# Reading a minibinder interface on a bacterial DUF3467 protein

The target is a bacterial protein containing a DUF3467 domain, and the sequence used here may be only one domain of it.

Target sequence: MGNSKTKDGGPVQINIRCDEHISQGVYSNFAKIAHTEDEFTIDFIYINPDPPFGKLQSRIITSPGHAKRFLMALQENITKYENNFGEIKVPTKPPGDIGYLQ

Its site combines beta strands with proline-rich loops. The binder is an 85-residue miniprotein.

Starting design: MFKWYKLKVSWINKNGKEVKKTELDSVYNPDPDDPDKLFLQGLDLSDDDSTSMIVDFPARKKNLKKVLELMGDGKDLKVELEELD

Modelled complex:
């Protein structure tokens, strides 16, 4: 009785090529997310507050399914960050009467 | 102590409808020594099929309208800013 094994190549290797201008990265301080039935668009924008101007730094167009998976992955990574470094503080949205909390 | 503002903003959306928002917790000044300094938070001026948001984004009062226009989908925003007590 021999062993039967089907062998088609080893582990899949995926090489990610990165153009030089991509490897530098871009700074973004604002994002817009929009959709149609078939597509999500994620725009990473730099807004300069004074003088005020905006610059589109990157536009990612992807499927609704991938956009949903991206959201899930981002949340998981934020959770890992907070476990290691503490809660990311965001301003608490007060009720409509600013300066009074009950 | 932070100084909070009532923000009223309106624009005509892509469907030709006027949209109005009043925000009581989106604009503040954390610096009593610089009364023209503003920070923006939790503000989404996008139309129905888009979303945007920012936290602790700095602005000067003189530039508020233009900065909000860069963040939203509307053009020619009507902007009113009123100090809260």
């Amino acid at each position: 009785m021999g062993n039967s094994k089907t062998k088609d190549g080893g582990p899949v290797q995926i090489n990610i090529r990165c153009d030089e201008h991509i490897s530098q990265g871009v700074y973004s301080n604002f994002a817009k997310i929009a959709h149609t039935e078939d597509e999500f668009t994620i725009d990473f924008i730099y807004i300069n507050p004074d003088p005020p101007f905006g610059k589109l730094q990157s536009r990612i167009i992807t499927s609704p399914g991938h956009a949903k998976r991206f959201l899930m992955a981002l949340q998981e990574n934020i959770t890992k960050y907070e476990n290691n470094f503490g809660e990311i503080k965001v301003p608490t949205k007060p009720p409509g009467d600013i300066g009074y909390l009950q | 102590m932070f100084k909070w503002y009532k923000l009223k903003v309106s624009w005509i959306n892509k469907n030709g409808k006027e949209v109005k928002k009043t925000e009581l917790d989106s604009v503040y000044n954390p610096d009593p020594d610089d009364p023209d300094k503003l920070f923006l938070q939790g503000l989404d001026l996008s139309d129905d099929d888009s979303t945007s948001m920012i936290v602790d984004f700095p602005a000067r009062k003189k530039n508020l309208k233009k900065v909000l226009e860069l963040m939203g989908d509307g053009k020619d925003l009507k902007v009113e800013l009123e100090e809260l007590d």

At the start, the binder's fourth strand lies along target N29 to A34, while its first helix faces target F30, I47, P49, P52 and F53. Target residues are always labelled as such; all others belong to the binder.

All the structures and binding outcomes here come from computation, and none has been measured. Each mutant makes one change to the running best and is compared with it.

## The pairing strand and the helix beside it

What does S50E do in the loop leading into the fourth strand?

Prediction: The modelled interface deteriorates sharply. S50 rests against target A34, but with glutamate the binder cannot be placed reliably. A negative charge may be unwelcome so near target E37, D38 and E39.

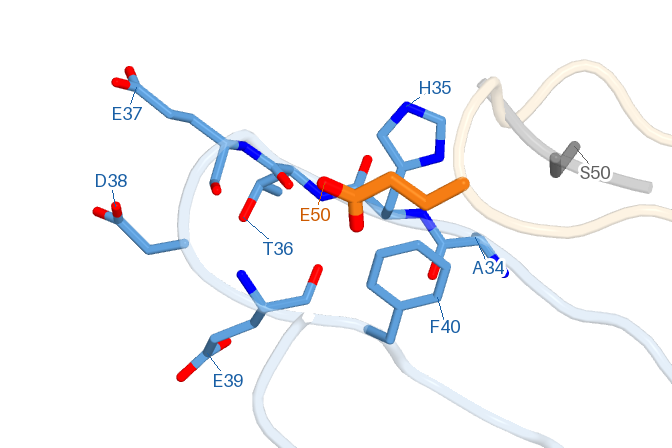
S50E laid onto the earlier pose near target A34 to F40, with the old side chain gray, the new one orange and target residues blue. These views use one predicted model apiece and draw its polar contacts as dashes; only those that persist from model to model count as bonds in the text.

How does M71E, which puts a charge on the helix, fare?

Prediction: Binding is expected to stay about the same, so methionine remains. Glutamate lies against target F30 and I47 just as methionine does, perhaps using its methylene groups. Elsewhere, D25 gains a salt bridge to target K93 and S50 a backbone hydrogen bond to target H35, while L70 leaves target I47 and P52.

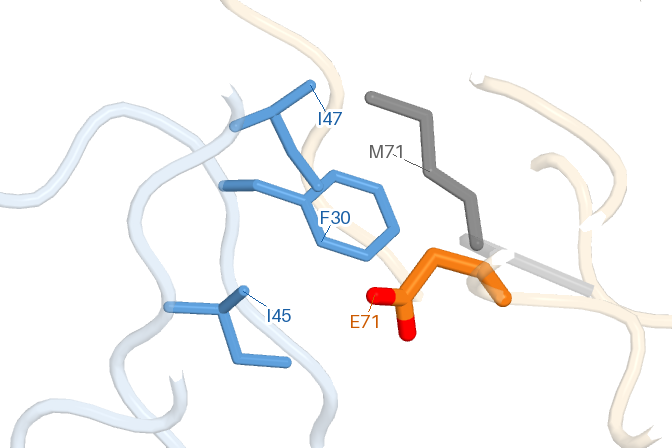
M71E beside target F30, I45 and I47, with the old binder laid onto the new pose.

What happens with N63A, in the loop before the helix?

Prediction: This mutant is predicted to bind worse. N63 hydrogen-bonds to target D50 and the backbone of target P49, and touches target P52. Alanine has no amide to offer, which may be why no dependable bound arrangement emerges.

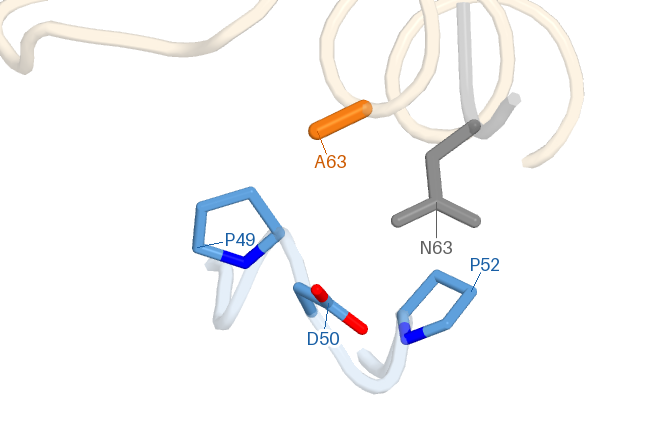
N63A with target P49, D50 and P52.

How does the helix respond to L70W?

Prediction: Predicted affinity falls steeply. L70 sits among target I47, P52 and F53, a nonpolar patch that suits leucine. The mutant's position on the target is uncertain, and a plausible reason is that the broad indole ring does not fit.

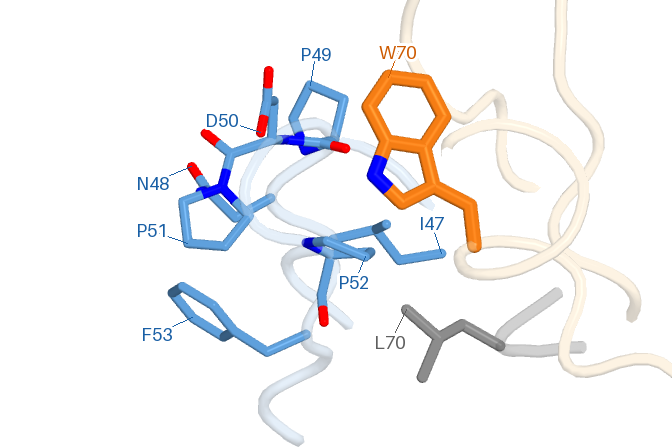
L70W laid onto the earlier pose, with target I47 to F53.

## Side chains in the loops, helix and strand

Does D25M, in an outlying loop, make a difference?

Prediction: The modelled interaction is essentially unchanged, and the change is set aside. D25 only grazes target K93, and methionine finds no lasting partner. New contacts from S26 to target P91 and from S50 to target H35 bring no net benefit.

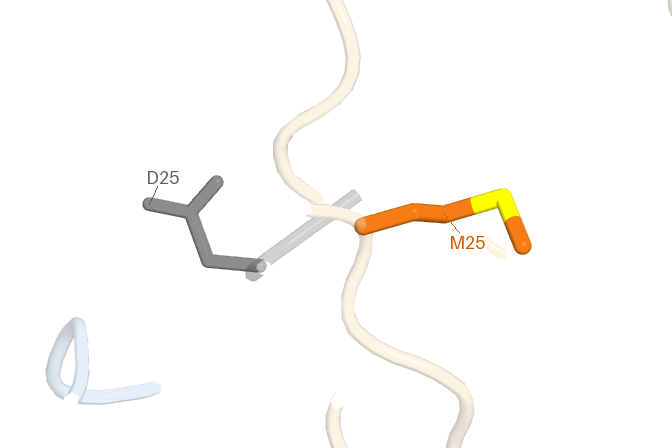
D25M with the old binder laid onto the new pose and no target residue close enough to draw.

What about M71V on the helix?

Prediction: The modelled interaction gets much weaker. Methionine reaches target F30 and I47, whereas the valine mutant has no trustworthy placement. Since glutamate is tolerated, shape may matter more than hydrophobicity here: valine is short, and its branching next to the backbone suits helices poorly.

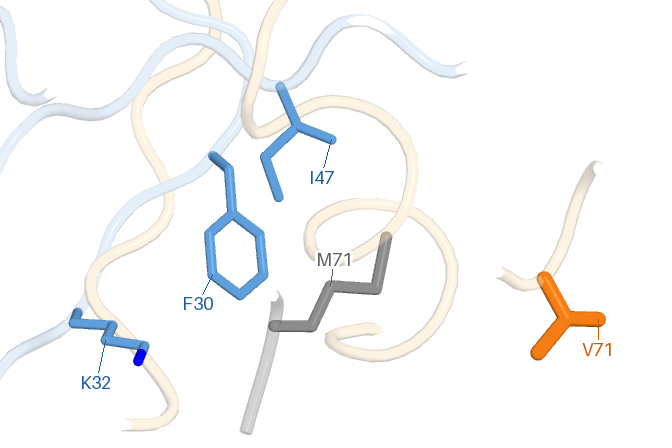
M71V laid onto the earlier pose, with target F30, K32 and I47.

What follows from S52E, within the fourth strand?

Prediction: Predicted affinity decreases greatly. S52 nestles against target F30 and K32. Glutamate could in principle pair with that lysine, but the complex is too uncertain to show any contacts. The longer, charged side chain may crowd the paired strands.

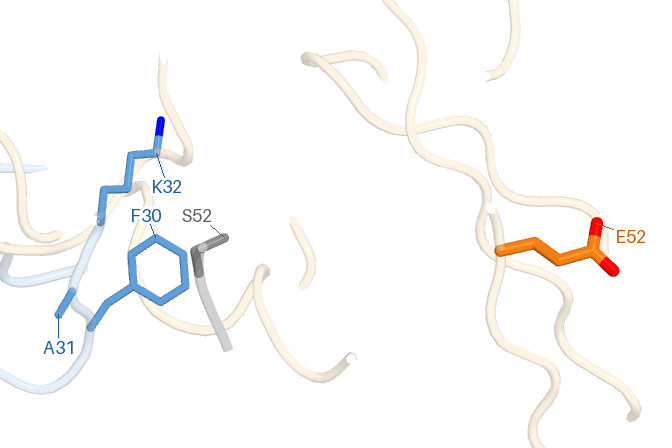
S52E laid onto the earlier pose, with target F30, A31 and K32.

And P58R, farther along that strand?

Prediction: The mutant is predicted to bind far worse. P58 merely brushes target P49, yet arginine leaves the binding arrangement unresolved. So light a contact hardly explains the loss; proline may instead matter by restraining the binder's backbone.

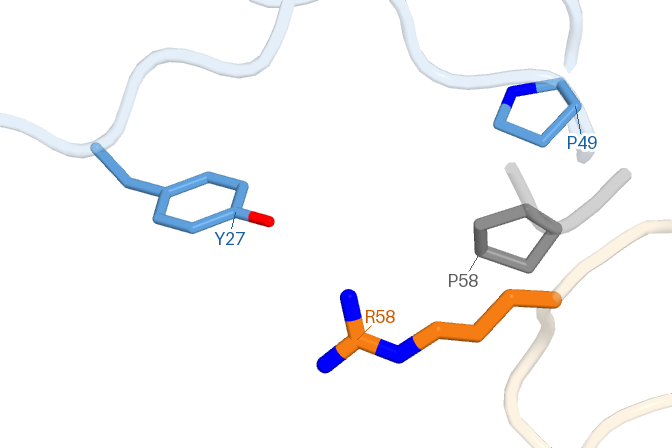
P58R with target Y27 and P49.

What does V67D do on the helix?

Prediction: Predicted affinity holds roughly level, and the starting design remains the running best. Valine leans on target P49, while aspartate only skims target P49 and P52. S50 gains backbone pairing and packing with target H35, which may offset the looser contact.

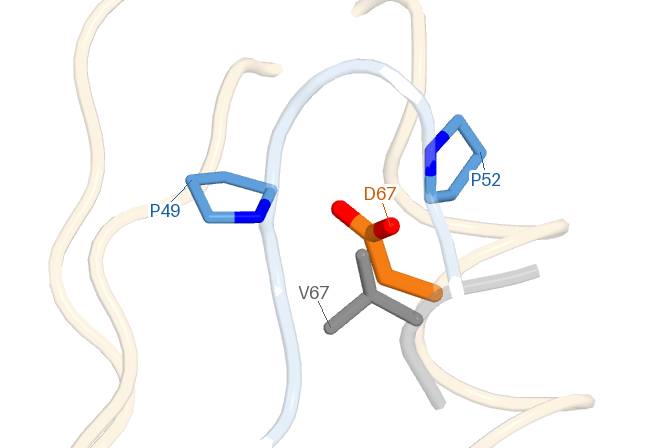
V67D with target P49 and P52.

## Around target N29 to H35

What is the effect of G72I, in the loop just after the helix?

Prediction: The modelled interface improves greatly, and this mutant becomes the running best. G72 lightly touches target K32, and isoleucine has no stable target contact at all. Elsewhere, S50 gains packing and a backbone hydrogen bond with target H35, and I54 meets target A31. L70 loses target P52, and D73 loses its salt bridge to target K32.

Replacing flexible glycine may steady the binder's own structure. That is an inference, and the contacts with target H35 cannot be the whole explanation, since they also appear in mutants with no predicted gain.

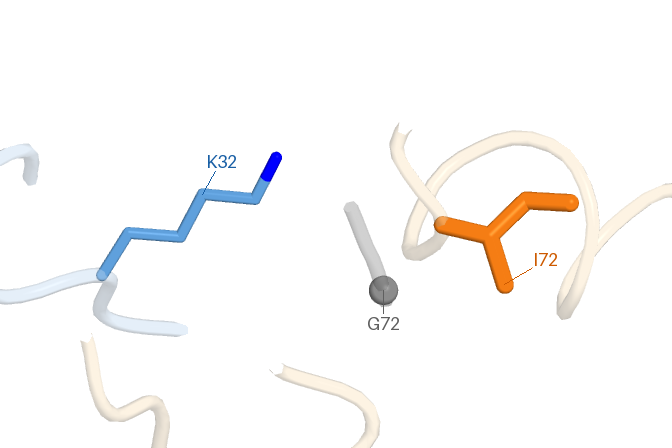
G72I with target K32.

With I72 in place, how does F57V in the fourth strand fare?

Prediction: Predicted affinity rises, and V57 joins the running best. Phenylalanine contacts target N29, F30 and I47; valine keeps target N29 and I47. Meanwhile Q41 meets target V90, and M71 gains packing with target I47 and a backbone hydrogen bond to target K32. A smaller residue that favors strands may let its neighbours settle closer.

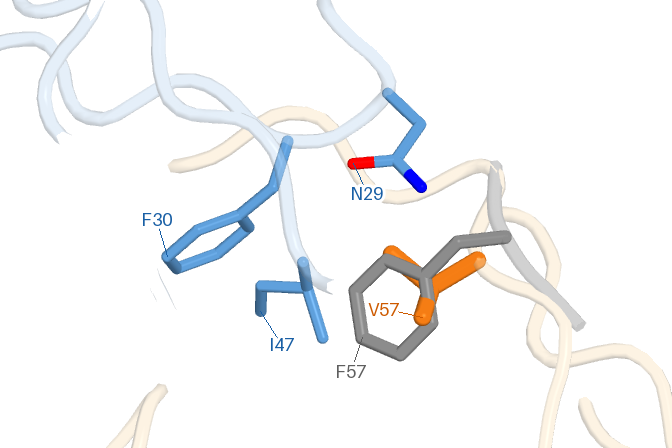
F57V with target N29, F30 and I47.

What does S50L do at the entrance to the strand?

Prediction: Modelled binding is about the same, so serine stays. Leucine preserves the backbone hydrogen bonds and packing with target H35, and I54 adds a contact with target I33. Backbone bonds need no particular side chain, so the trouble with S50E may be charge more than size, although that mutant has a different parent.

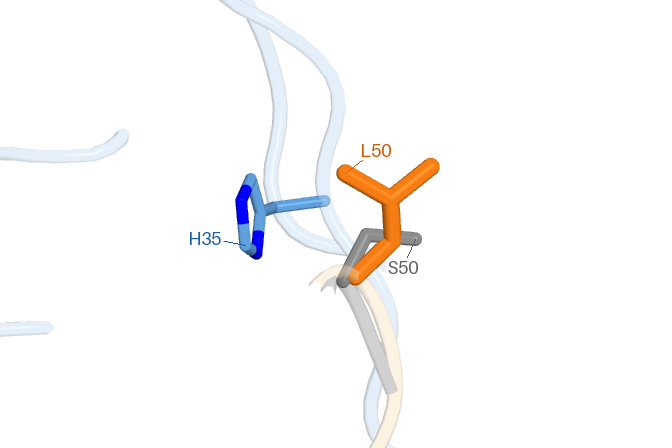
S50L with target H35.

## The rim near target D50 and K93

Does R60K, swapping positive residues in the fourth strand, matter?

Prediction: Predicted affinity hardly moves, and arginine is retained. R60 lies against target D50, which lysine only just reaches. Either the preserved charge is enough or this contact contributes little.

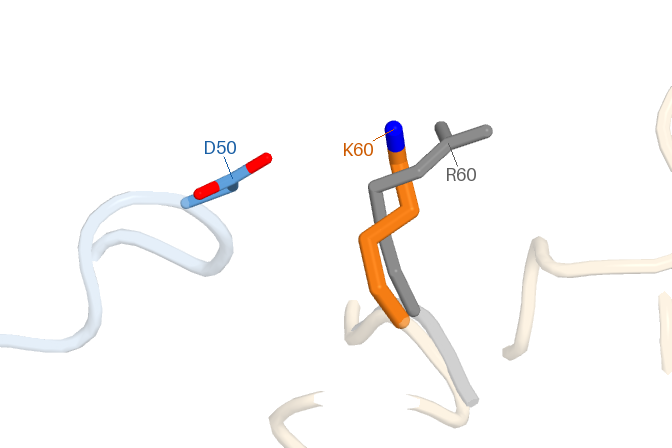
R60K with target D50.

How about L24E in the outlying loop?

Prediction: The modelled interface is no better or worse, leaving the running best as it is. Both leucine and glutamate make only glancing contact with target K93. No salt bridge forms, so a nearby opposite charge seems insufficient by itself.

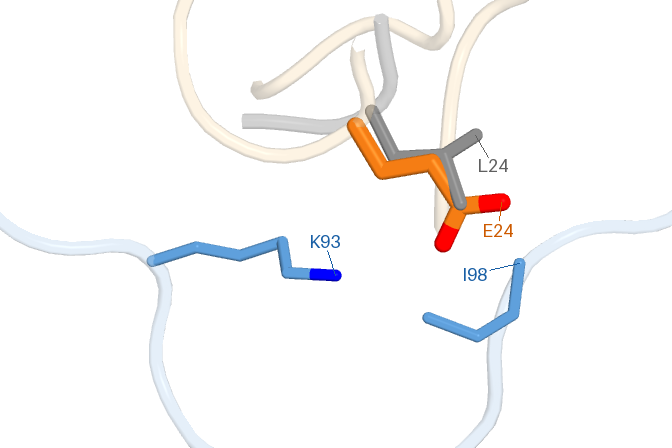
L24E with target K93 and I98.

## Facing target I47 to F53

What happens when P58Y puts an aromatic ring on the fourth strand?

Prediction: The modelled interaction gets far weaker. In the running best, P58 sits against target P49; with tyrosine, no convincing complex forms. Arginine and tyrosine both fare badly, suggesting that this position needs proline's compactness or its backbone constraint.

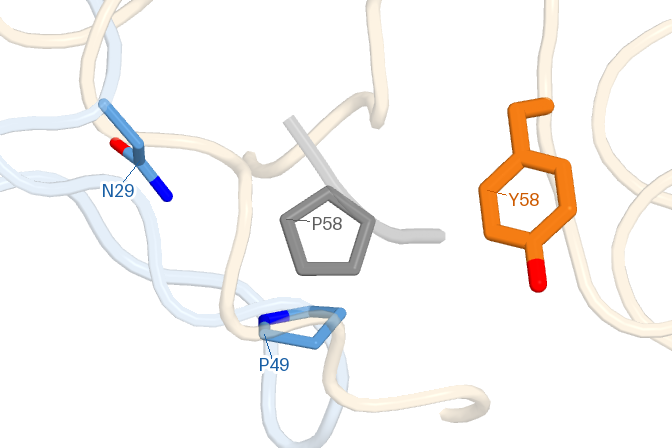
P58Y laid onto the earlier pose, with target N29 and P49.

What does L70R do on the helix?

Prediction: Predicted affinity decreases. Leucine contacts target I47 and F53, while arginine keeps only target I47. R60 loses target D50 and M71 its hydrogen bond to target K32, although M53 picks up target K32 and V67 target P49. Together with L70W, this points to a patch that prefers a medium-sized nonpolar side chain.

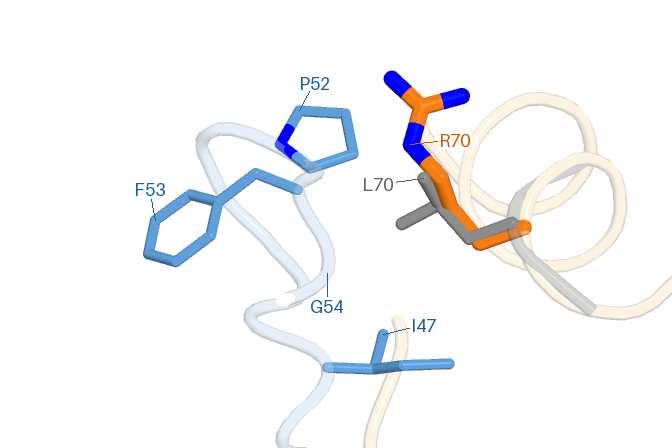
L70R with target I47, P52, F53 and G54.

How does A59W in the fourth strand turn out?

Prediction: The modelled interface deteriorates. Alanine scarcely reaches target P49, whereas tryptophan spreads over target I47, N48, P49 and P52. Despite this and other new contacts, I54 loses its packing with target A31, P58 with target P49 and R60 with target D50. The ring may gain its surface by displacing the strand.

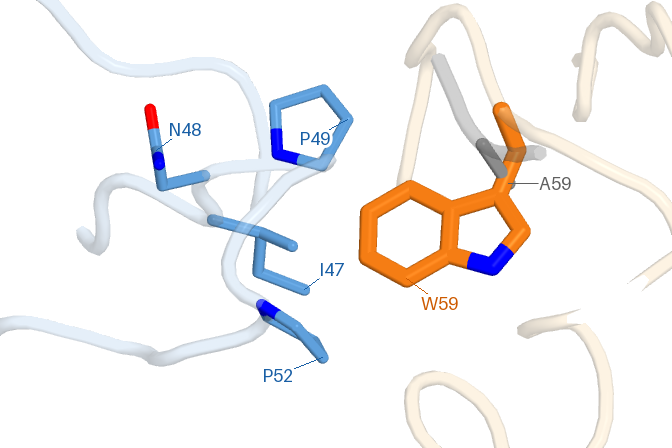
A59W with target I47, N48, P49 and P52.

And A59E at the same position?

Prediction: This mutant is also predicted to bind worse. Glutamate presses against target P49 and V67 gains target I47, but R60 loses target D50, L70 loses target I47, and M71 loses its hydrogen bond to target K32. Both larger replacements disturb neighbouring contacts, suggesting that alanine's small size is useful.

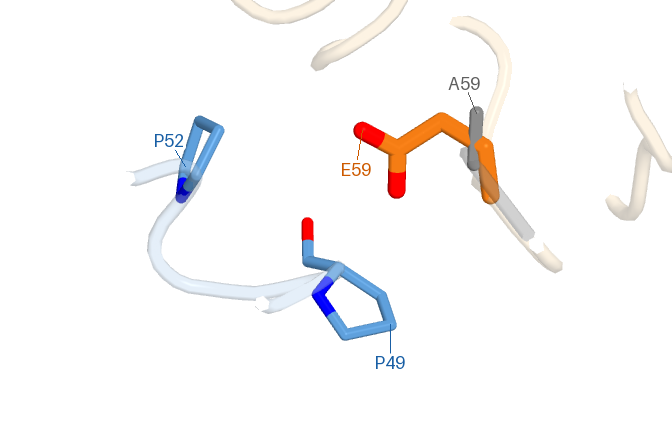
A59E with target P49 and P52.

What comes of K66I on the helix?

Prediction: Predicted affinity falls sharply. Both side chains rest on target P52, so the local contact does not explain it. Elsewhere, hydrogen bonds from Q41 to the backbone of target P91 and from N63 to target D50 disappear, as does T51's contact with target A34. Branched isoleucine may shift the helix, or lysine's charge may help near target D50.

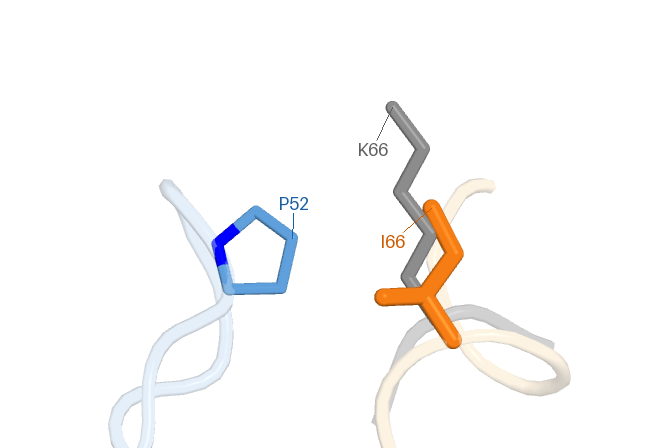
K66I with target P52.

## The whole interface

The best design in the series carries G72I and F57V, and is predicted to bind far better than the start, with a confidently modelled interface.

Final design: MFKWYKLKVSWINKNGKEVKKTELDSVYNPDPDDPDKLFLQGLDLSDDDSTSMIVDVPARKKNLKKVLELMIDGKDLKVELEELD

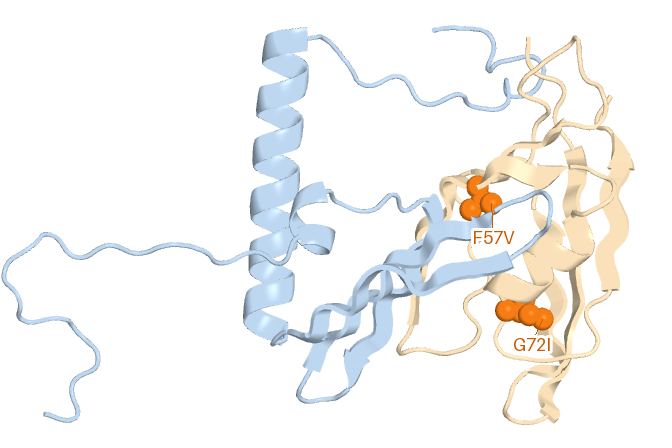
The final complex, with the target pale blue, the binder pale orange and the side chains changed by F57V and G72I as orange spheres.

The predictions favor a binder that pairs with the target's strand: S50, S52, I54 and D56 form backbone hydrogen bonds with target H35, I33, A31 and N29, respectively. Alongside, L70 and M71 cover target F30, I47 and F53, while K62, N63 and K66 engage the target loop from P49 to P52. F2, W4, Y28 and Q41 meet target V90 to K93, though no mutant tests them.

Along the strand, the preferred side chains are compact: serine at 52, valine at 57, proline at 58 and alanine at 59. Around the helix, the predictions favor hydrogen-bonding asparagine at 63, lysine at 66, nonpolar leucine at 70, a long, flexible side chain at 71, and isoleucine over glycine at 72. They argue against glutamate at 50 or 52, larger residues at 58 or 59, tryptophan or arginine at 70, and beta-branched residues at 66 or 71.